# Side-chain edits in a minibinder against a DUF6957 family protein

The target, a DUF6957 family protein from Pseudomonadaceae, has the sequence: MSEDQARVIYRDSGVESMAIVRDWFVIPNDFDEWEWPPVPDYSLVKPFKLFCGEILEDRKQRDLGEVYITSYLRFFVNNNSFITANTTYLLVGEGGIVKNYNAVIEETLVDQILKFD

The starting design, a 67-residue minibinder, is: MSEEEKIEEIKELAENTLKIVLKYFESGVSKRVILKFALYLAKQSGLSEEEYEIFEERAKEIIEELQ

This is the structural model for those sequences.
Amino acid sequence: MSEDQARVIYRDSGVESMAIVRDWFVIPNDFDEWEWPPVPDYSLVKPFKLFCGEILEDRKQRDLGEVYITSYLRFFVNNNSFITANTTYLLVGEGGIVKNYNAVIEETLVDQILKFD
Amino acid sequence: MSEEEKIEEIKELAENTLKIVLKYFESGVSKRVILKFALYLAKQSGLSEEEYEIFEERAKEIIEELQ
């Protein structure tokens, strides 16, 4: 959605926890049985998280402009509202999807440590 | 290892990081998102503050050259 559309929804909505985010992408992220802290009920969530490259507004006054990765998805509405158990994220602009987040992590971060020079 | 060799290693890390990030994204993702994600990954890698600045500068150069 546009930033102007998001700001109208943000202003006019009664939703207690809402944020406006830009520079985002969806992370397909298989449930990890060994994830800490454990997810209380996996039947209520889907195996997706959101990378928030920039937080423009946040009713809970979190660190604006910081990079943030959400908890697991509950509902993805109209491809422009990413809803977790905690927060509704209004998605500004064109986002994306990373095809395999774990592969990115493994190829970029672990290789340097494991090379033992 | 000389300071110049360390700088070149960090620049190569930035180049390789961006190649990997671009490999796993669908087309049409903005340059800003790609850069922000590469910088996030660099923060996870244990670079010193000075090494991170070298990485960031190189990553921005590469992003500006993308079509």
């Amino acid at each position: 959605m546009s930033e102007d559309q998001a700001r109208v929804i943000y202003r006019d909505s009664g939703v207690e926890s809402m944020a406006i985010v830009r520079d985002w992408f969806v992370i397909p992220n298989d449930f990890d049985e060994w994830e800490w802290p454990p997810v209380p009920d996996y039947s209520l969530v889907k195996p997706f998280k959101l990378f928030c490259g920039e937080i423009l507004e946040d009713r809970k006054q979190r660190d604006l402009g910081e990079v943030y990765i959400t908890s697991y998805l509950r509902f993805f509405v109209n491809n422009n509202s990413f809803i977790t158990a905690n927060t509704t994220y209004l998605l500004v602009g064109e986002g994306g999807i990373v095809k395999n987040y774990n592969a990115v992590i493994e190829e970029t971060l672990v290789d340097q440590i494991l090379k033992f020079d | 290892m000389s300071e110049e060799e360390k700088i070149e290693e960090i620049k190569e890390l930035a180049e390789n990081t961006l190649k990997i990030v671009l490999k796993y994204f669908e087309s049409g993702v903005s340059k800003r998102v790609i850069l922000k994600f590469a910088l996030y990954l660099a923060k996870q890698s244990g670079l010193s503050e000075e090494e991170y600045e070298i990485f960031e500068e190189r990553a921005k150069e590469i992003i500006e050259e993308l079509q």

The binder's first helix lies against a helical stretch of the target around Val104 and Glu107. The following loop reaches target Ile97 and Val98, and the second helix covers a hydrophobic patch formed by target Phe25, Phe51, Val67, Ile69 and Tyr101, bordered by acidic Asp23 and Glu54. All structures and effects on binding described here come from computation rather than experiment.

## Phe37Leu

Phe37Leu comes out behind the starting design in the prediction. The original ring, on the binder's second helix, sits among target Phe25, Phe51, Tyr101 and Val104; with leucine, the binder has no reliable placement. Leucine is hydrophobic but smaller and not flat, so it probably fills this aromatic pocket less well.

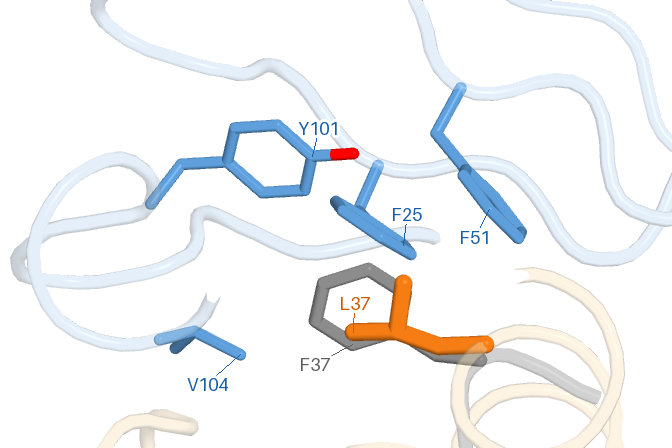
Phe37Leu beside target Phe25, Phe51, Tyr101 and Val104, with the old side chain gray, the new one orange and target residues blue. Dashes in these pictures mark polar contacts in a single prediction; the text counts only contacts that most of the models share.

## Tyr40Ile

Tyr40Ile is predicted to be very harmful. One turn further along the same helix, tyrosine rests on target Phe51, Val67 and Ile69, whereas the isoleucine variant cannot be positioned with confidence. A short, β-branched side chain may be unable to span the surface that the ring covers.

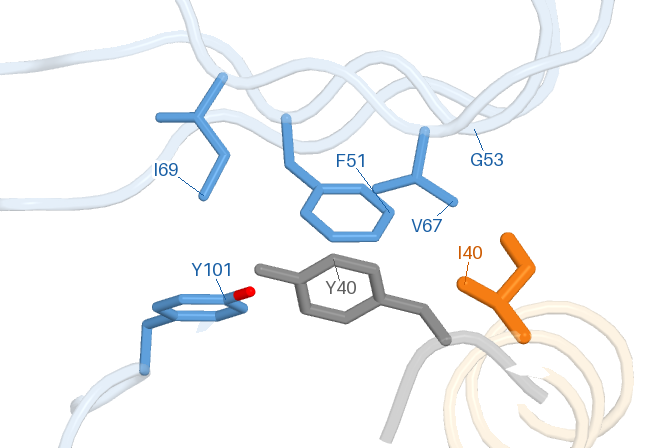
Tyr40Ile with target Phe51, Val67, Ile69 and Tyr101.

## Val33Thr

Val33Thr outperforms the starting design in silico and is carried forward. Like valine, threonine at this second-helix position touches target Asp23 and Phe25, and binder Leu13 now also reaches target Phe116. Exchanging a methyl for a hydroxyl may suit a spot between an acid and a ring, but no new hydrogen bond appears, and the local contacts leave the gain unexplained.

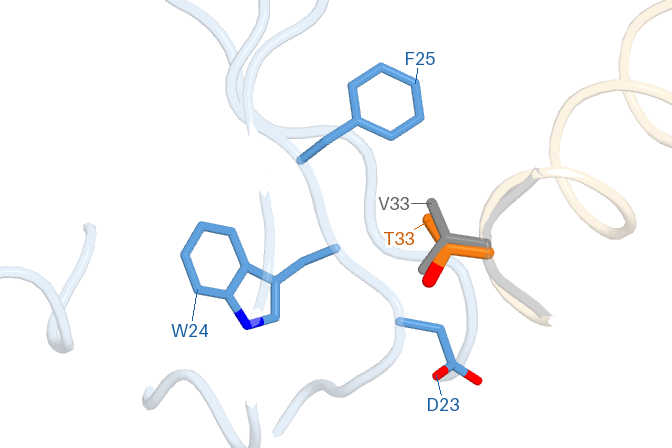
Val33Thr with target Asp23, Trp24 and Phe25.

## Glu9Leu

With Glu9Leu, the binder is more likely to bind than the best design so far, by the model, and the edit is kept. The glutamate, early in the first helix, only grazes target Lys115, while leucine packs against target Phe116. Binder Leu13 also gains contact with Lys115, and binder Asn16 hydrogen-bonds to target Asp111. A nonpolar side chain seems to help seat this end of the helix.

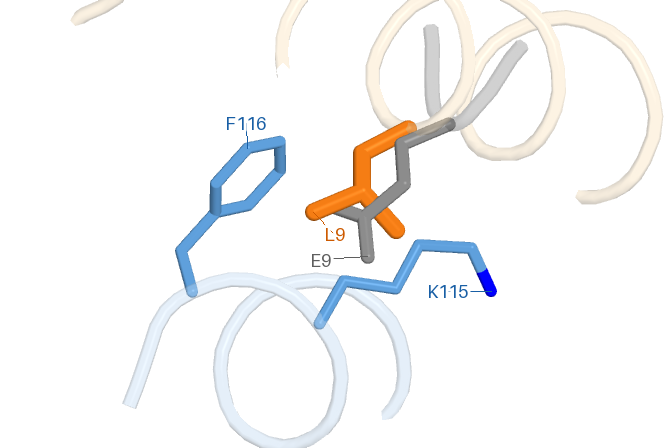
Glu9Leu with target Lys115 and Phe116.

## Ile20Glu

Ile20Glu underperforms badly in silico. Isoleucine, on the first helix, lies against target Val104, Glu107 and Thr108, and its replacement leaves the binding arrangement uncertain. Glutamate would remove hydrophobic packing and bring a partly buried negative charge close to Glu107, either of which could account for the loss.

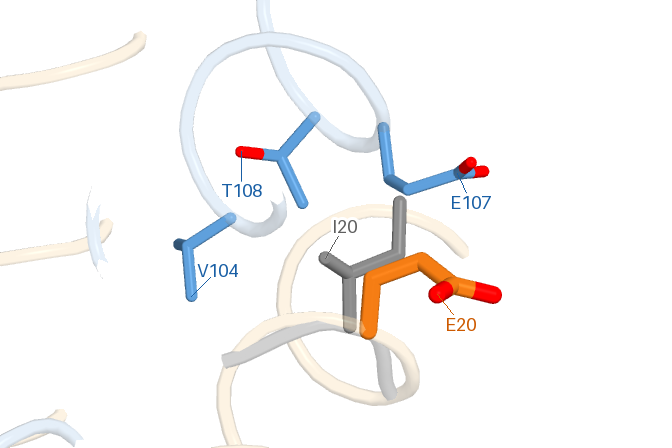
Ile20Glu with target Val104, Glu107 and Thr108.

## Lys23Arg and Phe37Met

Together, Lys23Arg and Phe37Met make binding much less likely, by the model, and no dependable complex emerges. Binder Lys23, on the first helix, had formed a salt bridge with target Glu107, which arginine could in principle preserve. Methionine takes the ring out of the aromatic pocket, as leucine did. That makes it the likelier culprit, although this variant does not separate the two.

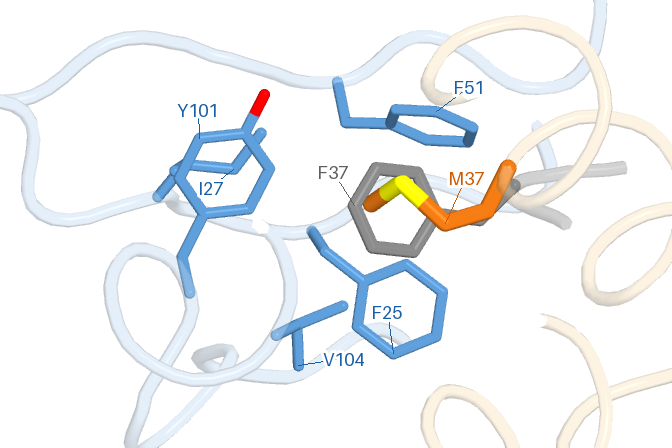
Phe37Met with target Phe25, Phe51, Tyr101 and Val104.

## Leu13Asn and Tyr40Leu

Leu13Asn with Tyr40Leu comes out far behind in the prediction, without a well-defined placement. Asparagine puts a small polar group where the first helix packed on target Gln112, Lys115 and Phe116. Leucine removes the ring that covered target Phe51, Val67 and Ile69. Both helices plausibly lose packing, and their shares of the loss are unknown.

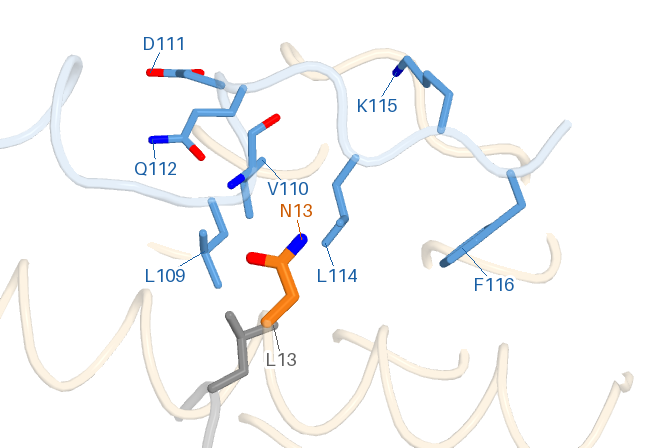
Leu13Asn with target Asp111, Gln112, Lys115 and Phe116.

## Leu13Phe and Phe25Gln

The combination of Leu13Phe and Phe25Gln is predicted to be strongly harmful, and the model cannot settle on a bound arrangement. Phenylalanine may be too bulky for the space beside target Gln112, Lys115 and Phe116. In the binder's loop, glutamine replaces a ring that rested on the target's own Phe25 and Val98 with a polar group. Either edit could be responsible.

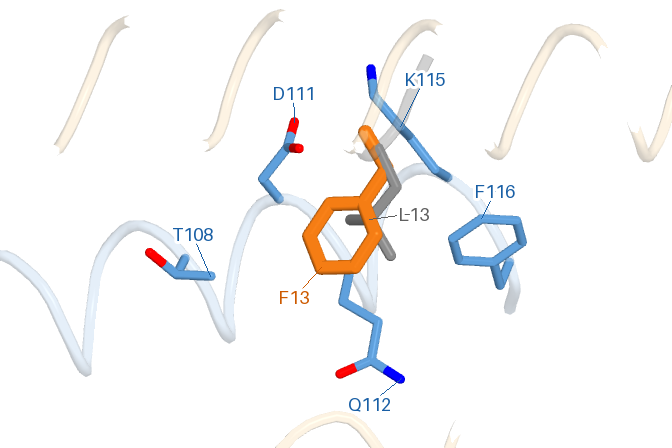
Leu13Phe with target Gln112, Lys115 and Phe116.

## Glu26Val

Glu26Val is predicted to be harmless, with no clear benefit, and is not adopted. The loop glutamate only brushes target Ile97 and Lys99, whereas valine packs on both and forms a backbone hydrogen bond with Ile97. Binder Val29 also meets target Gly96, but binder Lys36 approaches the like-charged target Arg22, which may offset the added contacts.

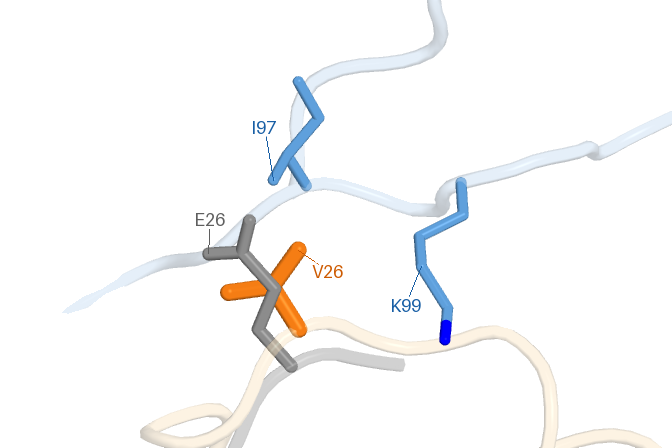
Glu26Val with target Ile97 and Lys99.

## Phe25Leu and Ser27Gly

Phe25Leu and Ser27Gly together come out ahead in the prediction, and both enter the best design so far. Leucine keeps the packing on target Phe25 and Val98. Serine had no lasting contact, and glycine lightly touches target Gly95 and Gly96. Their neighbours change more: binder Glu26 gains a backbone hydrogen bond to target Ile97 and a salt bridge to Lys99, while binder Gly28 bonds to the backbone of target Gly95. A smaller side chain and a more flexible backbone may let the loop lie closer, though neither edit can be credited alone.

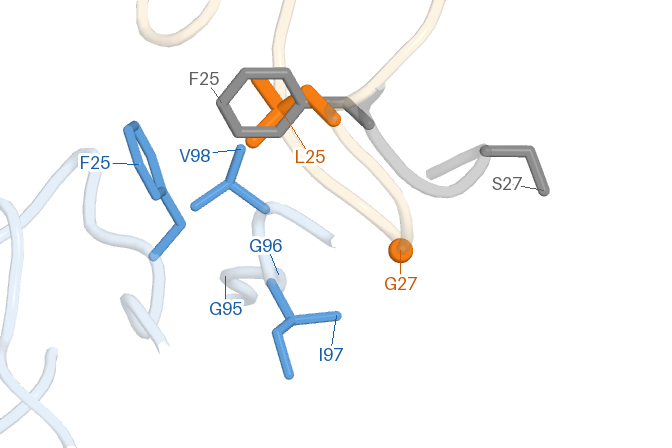
Phe25Leu and Ser27Gly with target Phe25, Gly95, Gly96, Ile97 and Val98.

## Glu26Val and Tyr40Phe

Glu26Val with Tyr40Phe comes out level with the best design so far in the prediction, so neither is retained. Valine gives up the salt bridge to target Lys99 but keeps the backbone bond to Ile97 and packs on both residues. Phenylalanine covers target Phe51, Val67 and Ile69 as tyrosine does. Given the aliphatic variants at position 40, the ring appears to matter more than its hydroxyl.

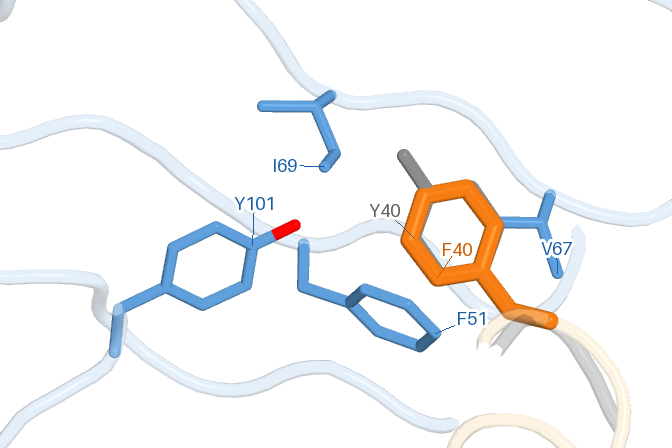
Tyr40Phe with target Phe51, Val67, Ile69 and Tyr101.

## Glu12Gln

Glu12Gln underperforms the best design so far in silico. This first-helix glutamate only skims target Lys115, and glutamine makes no persistent contact. Binder Leu9 and Leu13 also lose their packing on Lys115, and Leu13 leaves target Asp111. The negative charge may help hold the lysine near the helix even without a steady salt bridge.

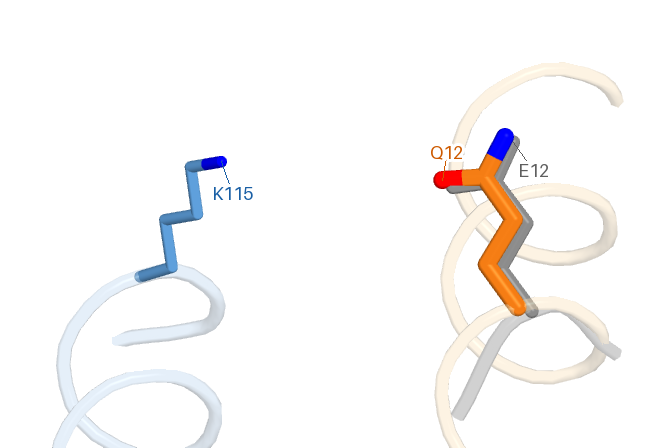
Glu12Gln with target Lys115.

## Ile20Val

Ile20Val is less likely to bind, by the model. Valine still touches target Val104, Glu107 and Thr108, but contacts shift along the first helix. Binder Leu13, Asn16 and Thr17 gain contacts with target Val110, Glu107 and Thr108, respectively, while binder Leu9 loses target Lys115 and Phe116, and binder Ile10 loses Phe116. The shorter side chain may reseat the helix at the expense of its N-terminal packing.

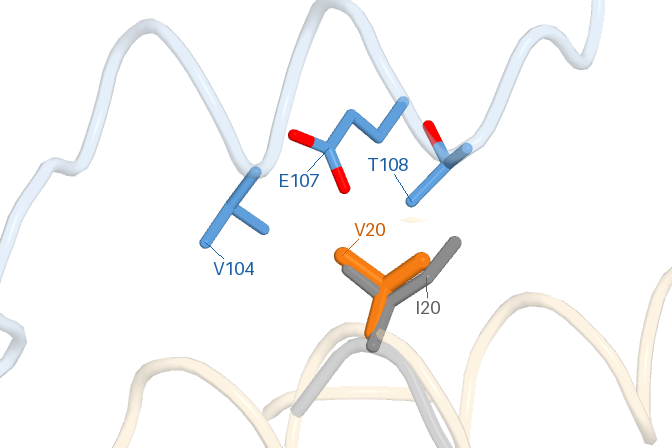
Ile20Val with target Val104, Glu107 and Thr108.

## Lys36Ala

Lys36Ala is predicted to be severely harmful. From the second helix, lysine forms salt bridges with target Asp23 and Glu54 and lies against Gly53; alanine touches only target Phe51. Binder Ser30 gains a hydrogen bond to Asp23, and binder Val29 loses target Gly95. The new contacts apparently cannot replace a long, positive side chain at this acidic edge.

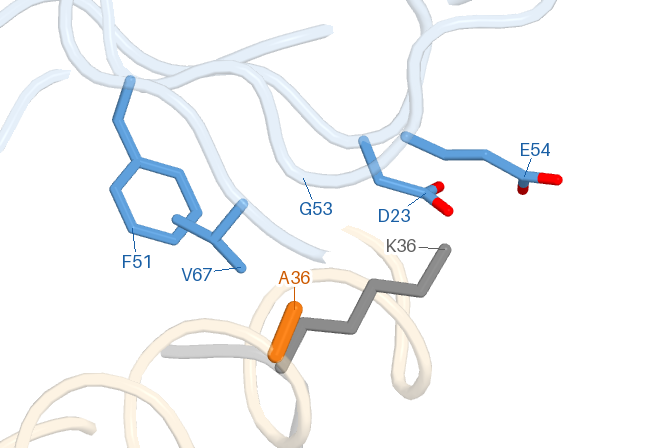
Lys36Ala with target Asp23, Phe51, Gly53 and Glu54.

## Val29Leu

In the prediction, Val29Leu falls far behind. The loop valine rests on target Gly95, whereas leucine lies against target Phe25 and Gly96. Binder Leu25 loses its contact with that phenylalanine, and binder Tyr24 loses its backbone hydrogen bond to target Lys99. Along the first helix, Leu13 trades target Asp111 for Phe116. The longer side chain probably crowds the loop out of position.

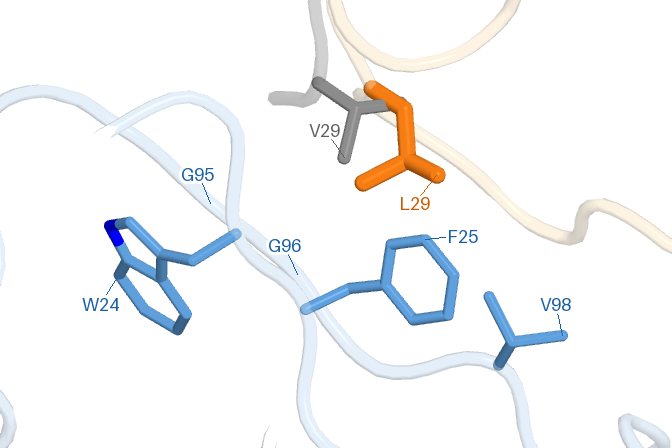
Val29Leu with target Phe25, Gly95, Gly96 and Val98.

## Leu25His and Glu26Val

Paired, Leu25His and Glu26Val underperform by a wide margin in silico. Histidine still touches target Phe25 and Val98, and valine again trades the Lys99 salt bridge for packing. Binder Gly28 loses its backbone bond to target Gly95, binder Val29 moves from Gly95 to Gly96, and binder Leu41 leaves target Val104. Because Glu26Val was tolerated in other variants, the polar histidine on a hydrophobic surface is the more probable cause, though it is not tested alone.

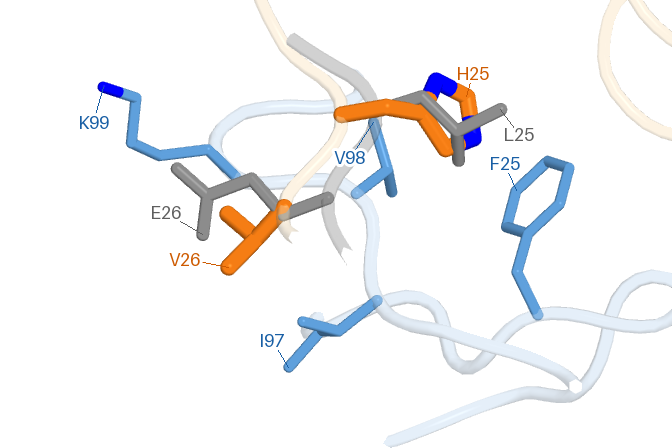
Leu25His and Glu26Val with target Phe25, Ile97, Val98 and Lys99.

## Glu4Ala

Glu4Ala is predicted to be neutral and is not carried forward. Near the start of the first helix, neither glutamate nor alanine makes sustained contact with the target, which fits the lack of an effect.

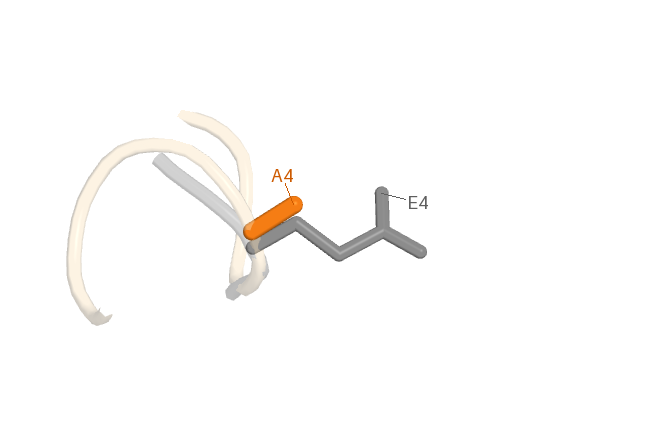
Glu4Ala, with no target residue near enough to be drawn.

## The final design

The best design overall carries Glu9Leu, Phe25Leu, Ser27Gly and Val33Thr. It comes out far ahead of the starting design in the prediction, with a confidently modelled interface.

Its sequence is: MSEEEKIELIKELAENTLKIVLKYLEGGVSKRTILKFALYLAKQSGLSEEEYEIFEERAKEIIEELQ

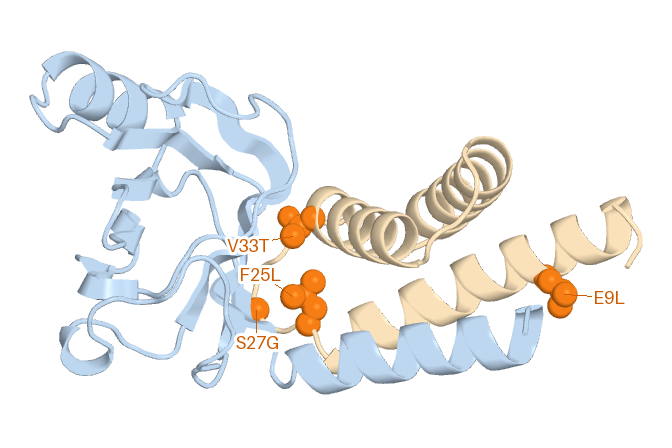
The whole final complex, with the target pale blue, the binder pale orange and side chains that differ from the start as orange spheres.

## What this target wants from a binder

On the binder's second helix, the predictions favor aromatic rings at positions 37 and 40 over the target's Phe51 patch, lysine at 36 for target Asp23 and Glu54, and threonine over valine at 33.

On the first helix, they favor isoleucine at 20 against target Val104, leucines at 9 and 13 near target Lys115 and Phe116, and glutamate at 12, although the evidence for 13 comes from paired edits. Binder Lys23 and Tyr24 supply a salt bridge and a hydrogen bond to target Glu107, but neither is tested alone.

In the loop, the favored arrangement has leucine at 25, glycine at 27 and valine at 29, with backbone hydrogen bonds to target Gly95, Ile97 and Lys99. Position 26 accepts glutamate or valine.

The predictions argue against aliphatic replacements for the rings at 37 and 40, a shorter or acidic side chain at 20, loss of charge at 12 or 36, extra bulk at 29 and, less certainly, polar residues at 13 or 25.